Client: The target is a PTS EIIA type-4 domain-containing protein from Bacillota.

Target sequence: MKERRTVIATHGTLAEGFRSALSIIAGADGVEAYNCYTTEDFNLQSTIDQIMKKHDPETEELFVFTDLFGGSVNNGFVKALQDYRFHLITNTSLGLLIDFHLTQPEVETLKAKLLTNEFNAVYCNDLIGSMSGIEEDL

Starting binder: HRPETYAEVMAAVMALIQEYRDEAQRNSGDPEAAREIAREAIREMLELLERYEESLDEDDEEDLEDARFVMAMLASMRDRLDSQ

Consultant: All the structures and binding effects we discuss are inferred by computation, not observed.

Client: If we swap in Q18N/R21K, does the binder hold onto the target any differently?

Consultant: Yes, it is predicted to hold on better. Both old residues, on binder helix 1, only graze the target. In an adjusted pose, Asn18 makes a backbone hydrogen bond with target Asn117. Lys21 lies against target Leu115 and Asn117 and hydrogen-bonds to the backbone of Leu114, Thr116 and Ala121. Its amine plausibly suits these carbonyls, though the substitutions share the credit. This becomes the best design so far.

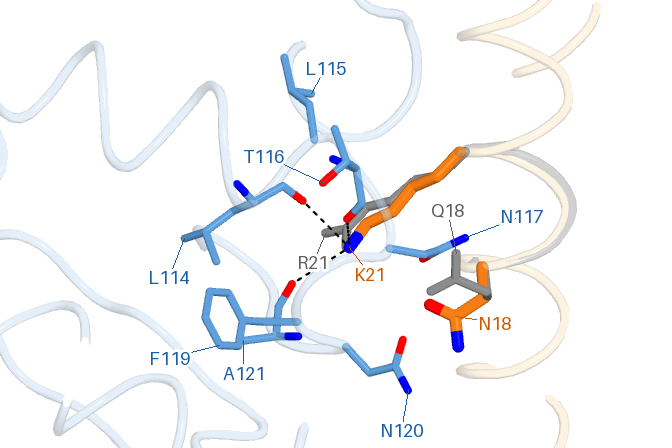
R21K and Q18N near target Leu114 to Asn117 and Phe119 to Ala121, with the old binder laid onto the new pose, old side chains gray, new ones orange and target residues blue. These views use one predicted model apiece and draw its polar contacts as dashes; the description keeps to bonds found in a majority of the models.

Client: Judge the K21R/M45Y mutant: does binding drop?

Consultant: Yes, predicted binding drops steeply, with no reliable placement for the binder. Arginine's broad tip may fit the target's backbone site less well than lysine's amine. But the starting binder docks with Arg21, so the bulky tyrosine, at a helix 2 position outside the interface, may also matter. We keep neither.

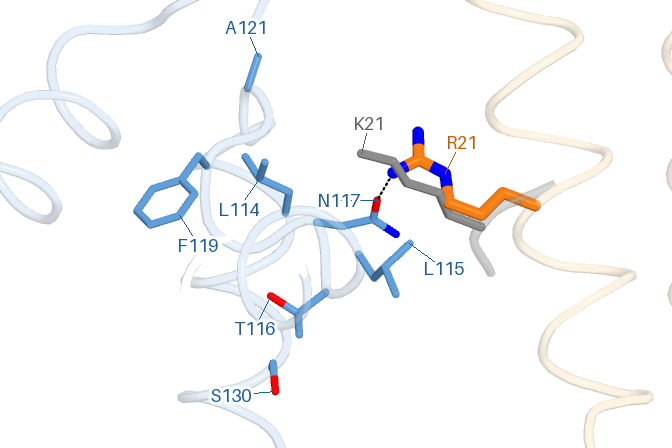
K21R with target Leu114 to Asn117, Phe119, Ala121 and Ser130.

Client: Does Y6H/I17L/F69Q do anything to binding at all?

Consultant: Yes, it greatly weakens predicted binding and leaves the pose uncertain. All three original residues touch the target: Tyr6 hydrogen-bonds to the Gly70 backbone, Ile17 meets the target's Phe69, and the binder's own Phe69, on helix 3, covers Asn75, Val78 and Lys79. Any of these fits could be spoiled, and the mutant is dropped.

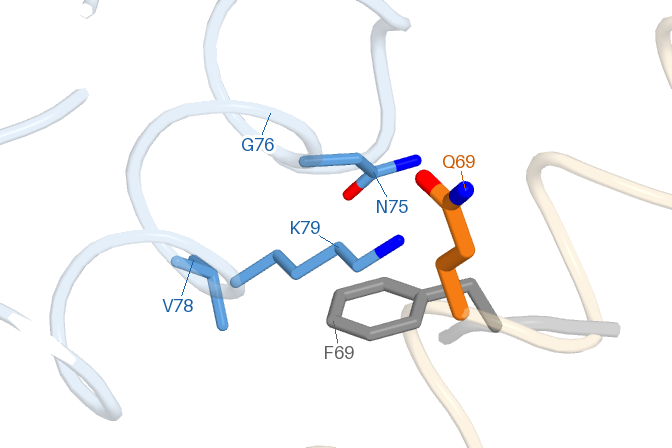
F69Q beside target Asn75, Gly76, Val78 and Lys79.

Client: With E36A/D66N, does the binder hold on any differently?

Consultant: Yes, the modelled hold improves. On helix 3, Asp66 touches target Ser72 and hydrogen-bonds to Asn75, whereas Asn66 bonds to both. An amide can donate as well as accept hydrogen bonds, which may suit these polar partners. Binder Glu62 also gains a bond to Ser72. Position 36 makes no lasting contact, but could contribute indirectly. Both substitutions stay.

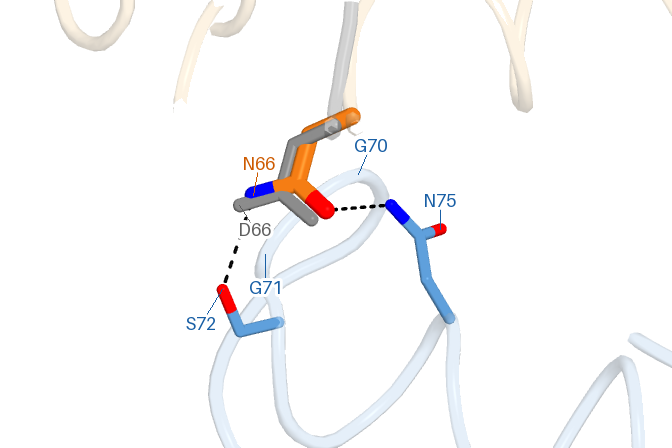
D66N with target Gly70, Gly71, Ser72 and Asn75.

Client: Judge M10R/R39Q: does binding drop?

Consultant: No, predicted binding climbs. Met10 on helix 1 rests against target Phe69, while Arg10 lies over Gly70, where the absence of a side chain may leave room for its long stem. Binder Asn18 gains a hydrogen bond to target Asn120, although binder Met73 loses target Val78. Position 39 stays outside the interface, and its share is unknown. We carry both forward.

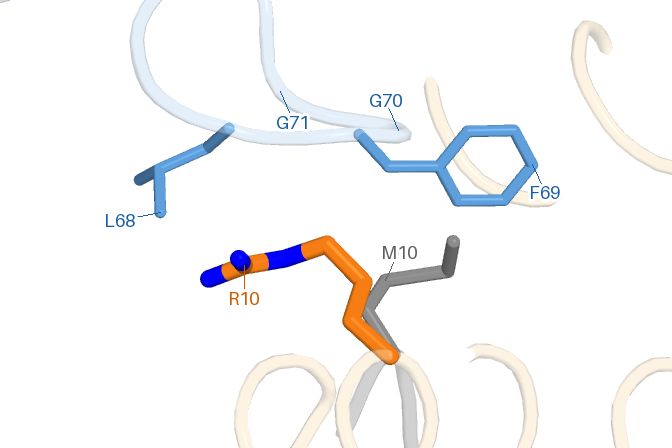
M10R beside target Leu68, Phe69, Gly70 and Gly71.

Client: Does E62N/F69H do anything to binding?

Consultant: Yes, it sharply weakens computed binding, and no convincing pose emerges. The mutant replaces Glu62, which bonds to target Ser72, and puts a more polar ring where binder Phe69 meets target Val78. A shorter reach or a poorer nonpolar fit could be responsible. The best design so far stands.

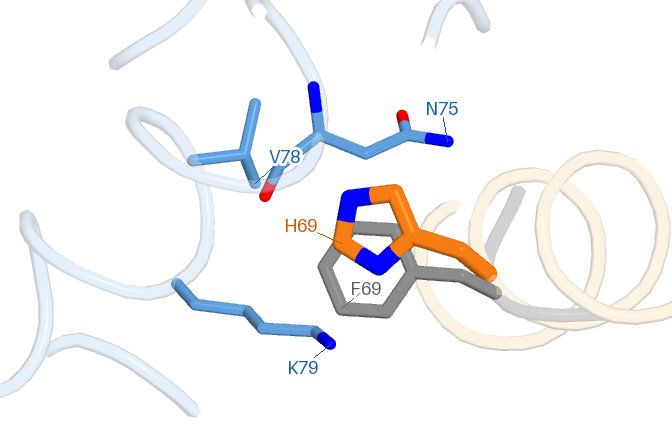
F69H near target Asn75, Val78 and Lys79, with the mutant laid onto the earlier design's pose.

Client: If we swap in N66Q/F69D, does the hold change?

Consultant: Not really; it is predicted to be about the same. Asp69 gives up phenylalanine's contact with target Val78 but forms a salt bridge with Lys79. Gln66 still bonds to target Ser72 and Asn75, through backbone atoms. As the binder repositions, it gains contacts with target Leu127 and Ile128 and loses some with Asn91 and Asn117. The trades seem to cancel, and we keep neither substitution.

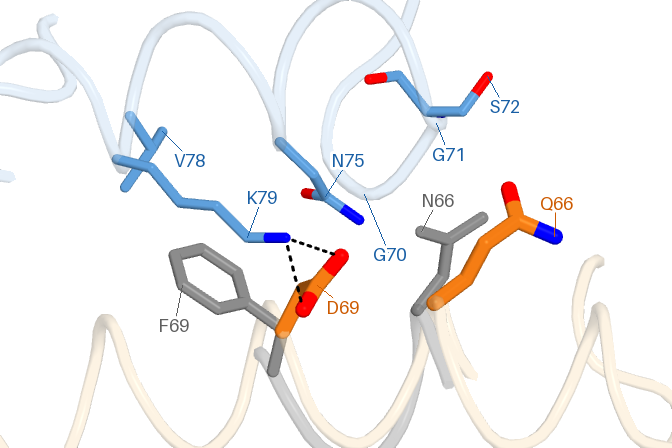
F69D and N66Q with target Gly70 to Ser72, Asn75, Val78 and Lys79.

Client: Judge R10E/F69H: does binding drop?

Consultant: Yes, by a wide margin in the prediction. Glu10 leaves target Gly70 for Gly71 and hydrogen-bonds to Ser72. His69 keeps target Val78 and Lys79 but trades Asn75 for Met131. In this altered pose, binder Val13 and Met14 come off target Phe69, and Tyr6 comes off Gly70. The new polar bonds apparently cannot repay that lost packing, so the mutant is set aside.

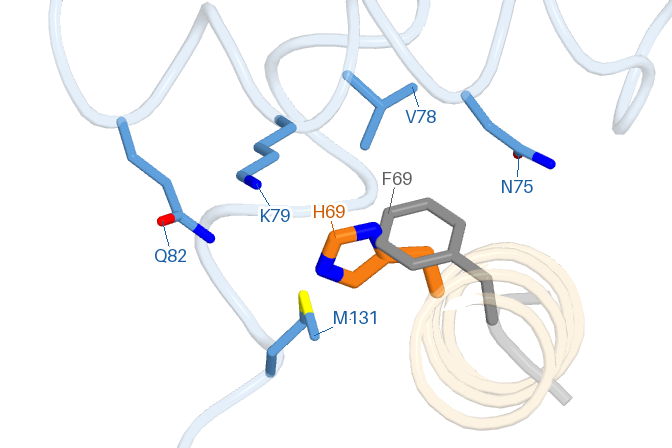
F69H with target Asn75, Val78, Lys79, Gln82 and Met131.

Client: Does R10D/N18A do anything to binding?

Consultant: Yes, predicted binding is far weaker, with no dependable pose. Aspartate is much shorter than the arginine covering target Gly70, and alanine lacks the amide that Asn18 offers to target Asn120. Both mutants with an acid at position 10 fare badly, but each has a second substitution, so the acid is only a suspect. Arg10 and Asn18 remain.

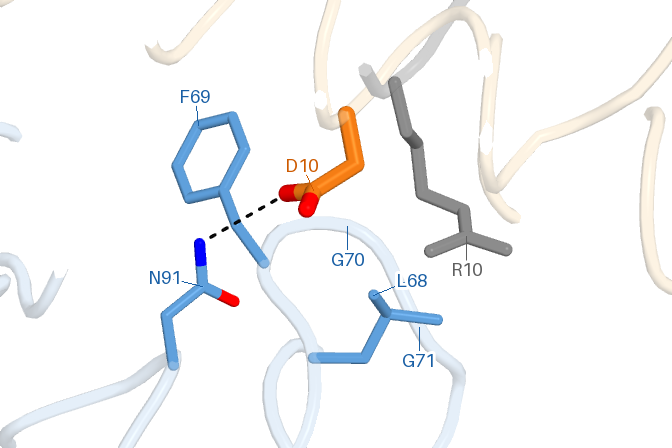
R10D near target Leu68 to Gly71 and Asn91.

Client: With V9A/A24Y/F69V, does the binder hold on differently?

Consultant: Yes, it is expected to hold on better. Val69 touches the same target residues as phenylalanine, Asn75, Val78 and Lys79, so a ring seems unnecessary there. Tyr24 on helix 1 reaches target Leu115, which alanine does not, while position 9 stays out of contact. The binder resettles, its Tyr20 meeting target Ile128 and its Gln25 bonding to the Leu115 backbone. This wider grip may explain the gain, and all three substitutions go forward together.

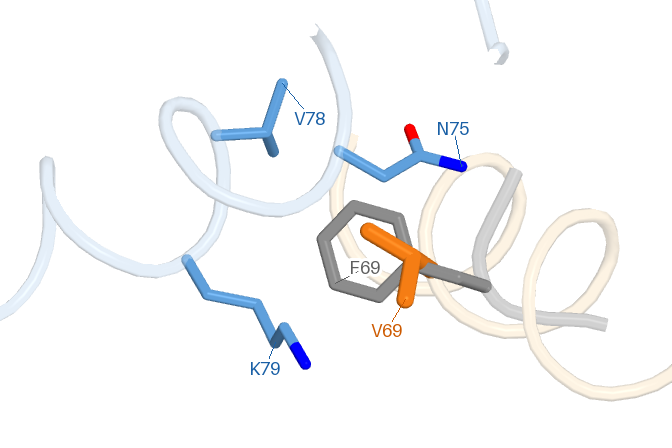
F69V beside target Asn75, Val78 and Lys79.

Client: Judge E62D/E65I: does binding drop?

Consultant: Yes, modelled binding falls heavily. Asp62, one carbon shorter than glutamate, loses the hydrogen bond to target Ser72. Glu65 only brushes target Lys79, but Ile65 has neither a lasting contact nor a complementary charge. The binder also moves, costing Met14 its contact with target Val122 and Asn18 its bonds to Asn117 and Asn120. We retain both glutamates.

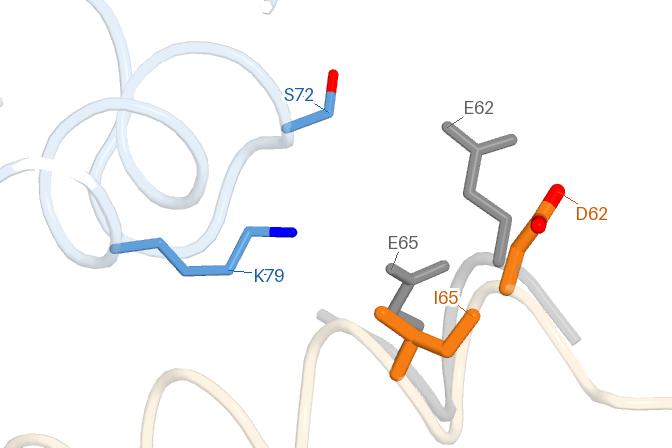
E62D and E65I with target Ser72 and Lys79.

Client: Does N66T/Q84F do anything to binding?

Consultant: Yes, it weakens predicted binding severely. Thr66 keeps the backbone bond with target Asn75 but loses asparagine's other bonds to Ser72 and Asn75, perhaps for lack of reach. At the binder's C-terminus, Phe84 exchanges a bond to the target Ser130 backbone for contact with Met131 and Ile134. Binder Asn18 and Tyr20 lose hydrogen bonds too. The added nonpolar contact apparently falls short, and neither substitution stays.

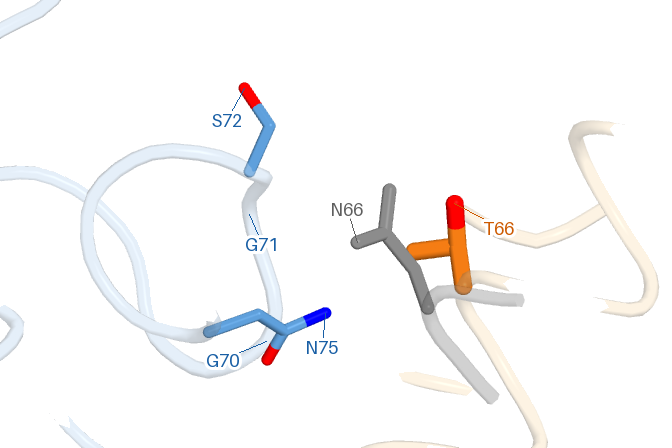
N66T with target Gly70, Gly71, Ser72 and Asn75.

Client: If we swap in A34I, is the hold any different?

Consultant: Yes, the computed hold is better, though the contacts don't explain why. Neither alanine nor isoleucine at this helix 2 position engages the target. Binder Lys21 gains contact with target Thr116, while Met73 loses Leu127. The larger side chain might steady the binder's fold, but that is a guess. Ile34 joins the best design so far.

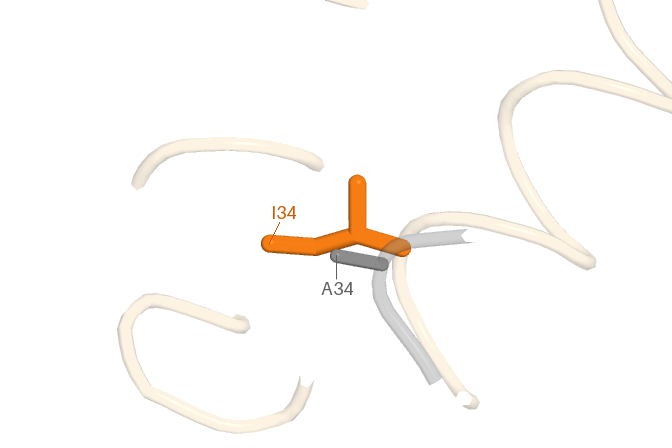
A34I, with no target residue close enough to draw.

Client: Judge E58P/A72G: does binding drop?

Consultant: No, predicted binding holds steady. Position 58 lies in a binder loop and position 72 in helix 3, and neither engages the target before or after. Binder Met73 regains target Leu127 without evident benefit. We leave both out.

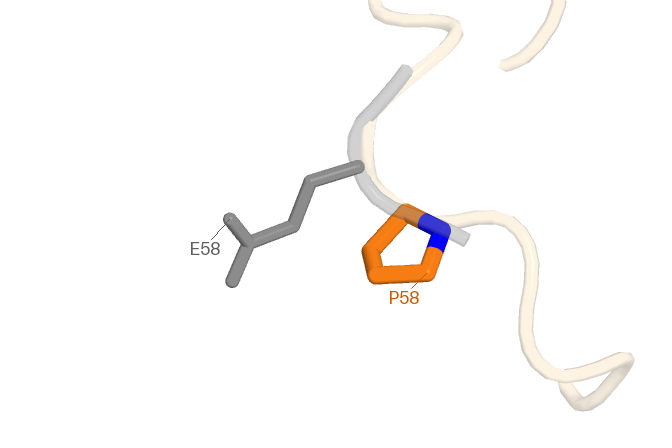
E58P, with no target residue near enough to show.

Client: Does R35K/L64R do anything to binding?

Consultant: Not really, it is neutral in the prediction. One substitution keeps a positive charge on helix 2 and the other adds one to helix 3, but neither finds a partner on the target. They are not adopted.

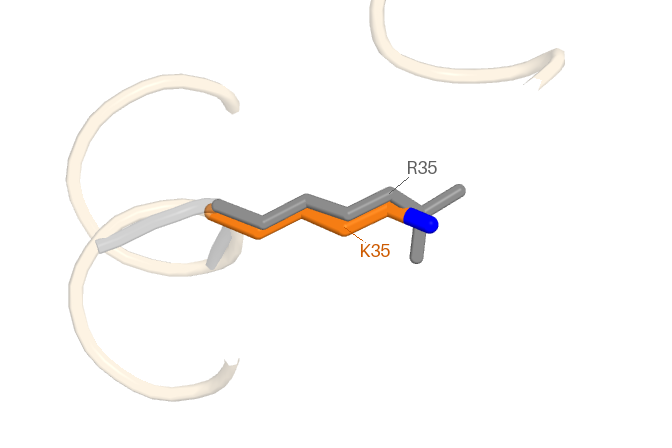
R35K, with no target residue within drawing range.

Client: With E58P alone, does the hold change?

Consultant: Not really; the predicted hold is much as before. The binder's loop seems to tolerate a rigid proline, which, like glutamate, stays clear of the target. It also suggests that A72G has little effect in the earlier pair. Glu58 remains.

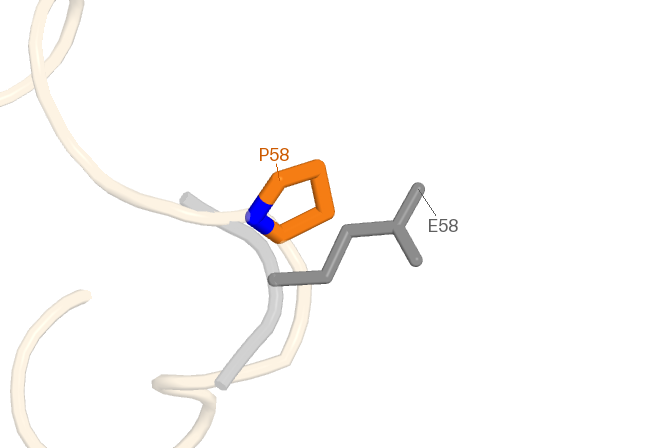
E58P as a single substitution, with no target residue close enough to draw.

Client: Judge K21M: does binding drop?

Consultant: Yes, predicted binding drops. Methionine still lies against target Leu115 and Asn117, but cannot reproduce lysine's hydrogen bonds to the backbone of Leu114, Thr116, Phe119 and Ala121. Neighbouring binder residues rearrange their bonds without making up the loss. Since this is the only substitution, it is good evidence that the amine matters beyond the chain's packing. Lys21 stays.

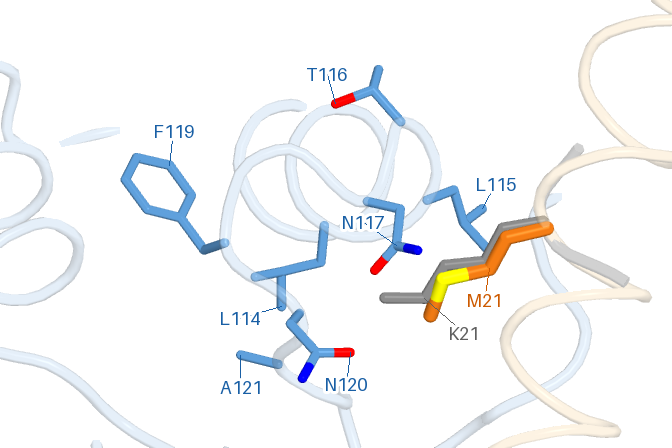
K21M with target Leu114 to Asn117 and Phe119 to Ala121.

Client: Which design is best overall?

Consultant: The one that A34I completes, combining V9A/M10R/Q18N/R21K/A24Y/A34I/E36A/R39Q/D66N/F69V. It has a confidently modelled interface and is predicted to bind far better than the starting binder.

Final sequence: HRPETYAEARAAVMALINEYKDEYQRNSGDPEAIRAIAQEAIREMLELLERYEESLDEDDEEDLENARVVMAMLASMRDRLDSQ

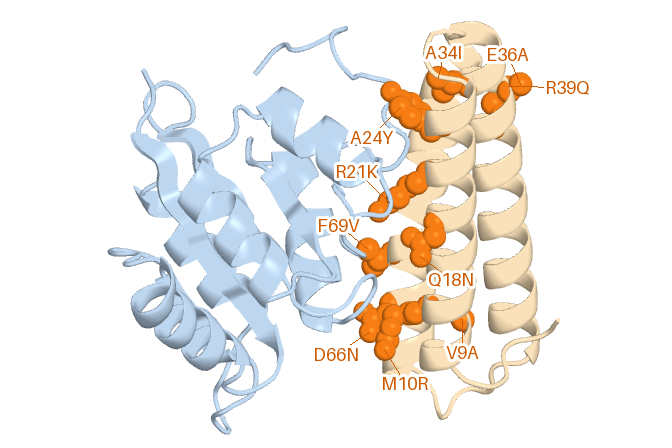
The whole final complex, with the target pale blue, the binder pale orange and side chains that differ from the start as orange spheres.

Client: What does this target want from a binder?

Consultant: The predictions favor nonpolar packing flanked by well-placed hydrogen bonds, mostly from helices 1 and 3. Binder Val13, Met14, Ile17, Val70 and Met73 surround the target's Phe69, while Tyr6 and Arg10 cover Gly70. Binder Ile17 and Met77 meet target Leu127, and Tyr20, Ala38, Ile42 and Leu81 gather around Ile128.

On helix 1, they favor lysine at 21 for the target backbone between Leu114 and Ala121, asparagine at 18 for Asn117 and Asn120, and tyrosine at 24 against Leu115. On helix 3, they favor glutamate at 62 for target Ser72, an amide at 66 for Ser72 and Asn75, and glutamate at 65 for a salt bridge with Lys79. Compact valine suits position 69 beside target Val78, though aspartate is tolerated alongside Gln66. Away from the interface, isoleucine is preferred at 34.

They argue most directly against giving up the amine at 21. Acids at 10, histidine or glutamine at 69, and shorter side chains at 18, 62 or 66 also look risky, though those appear only in combined substitutions. New contacts seem a poor bargain when they come at the cost of the packing around target Phe69 or the existing hydrogen bonds.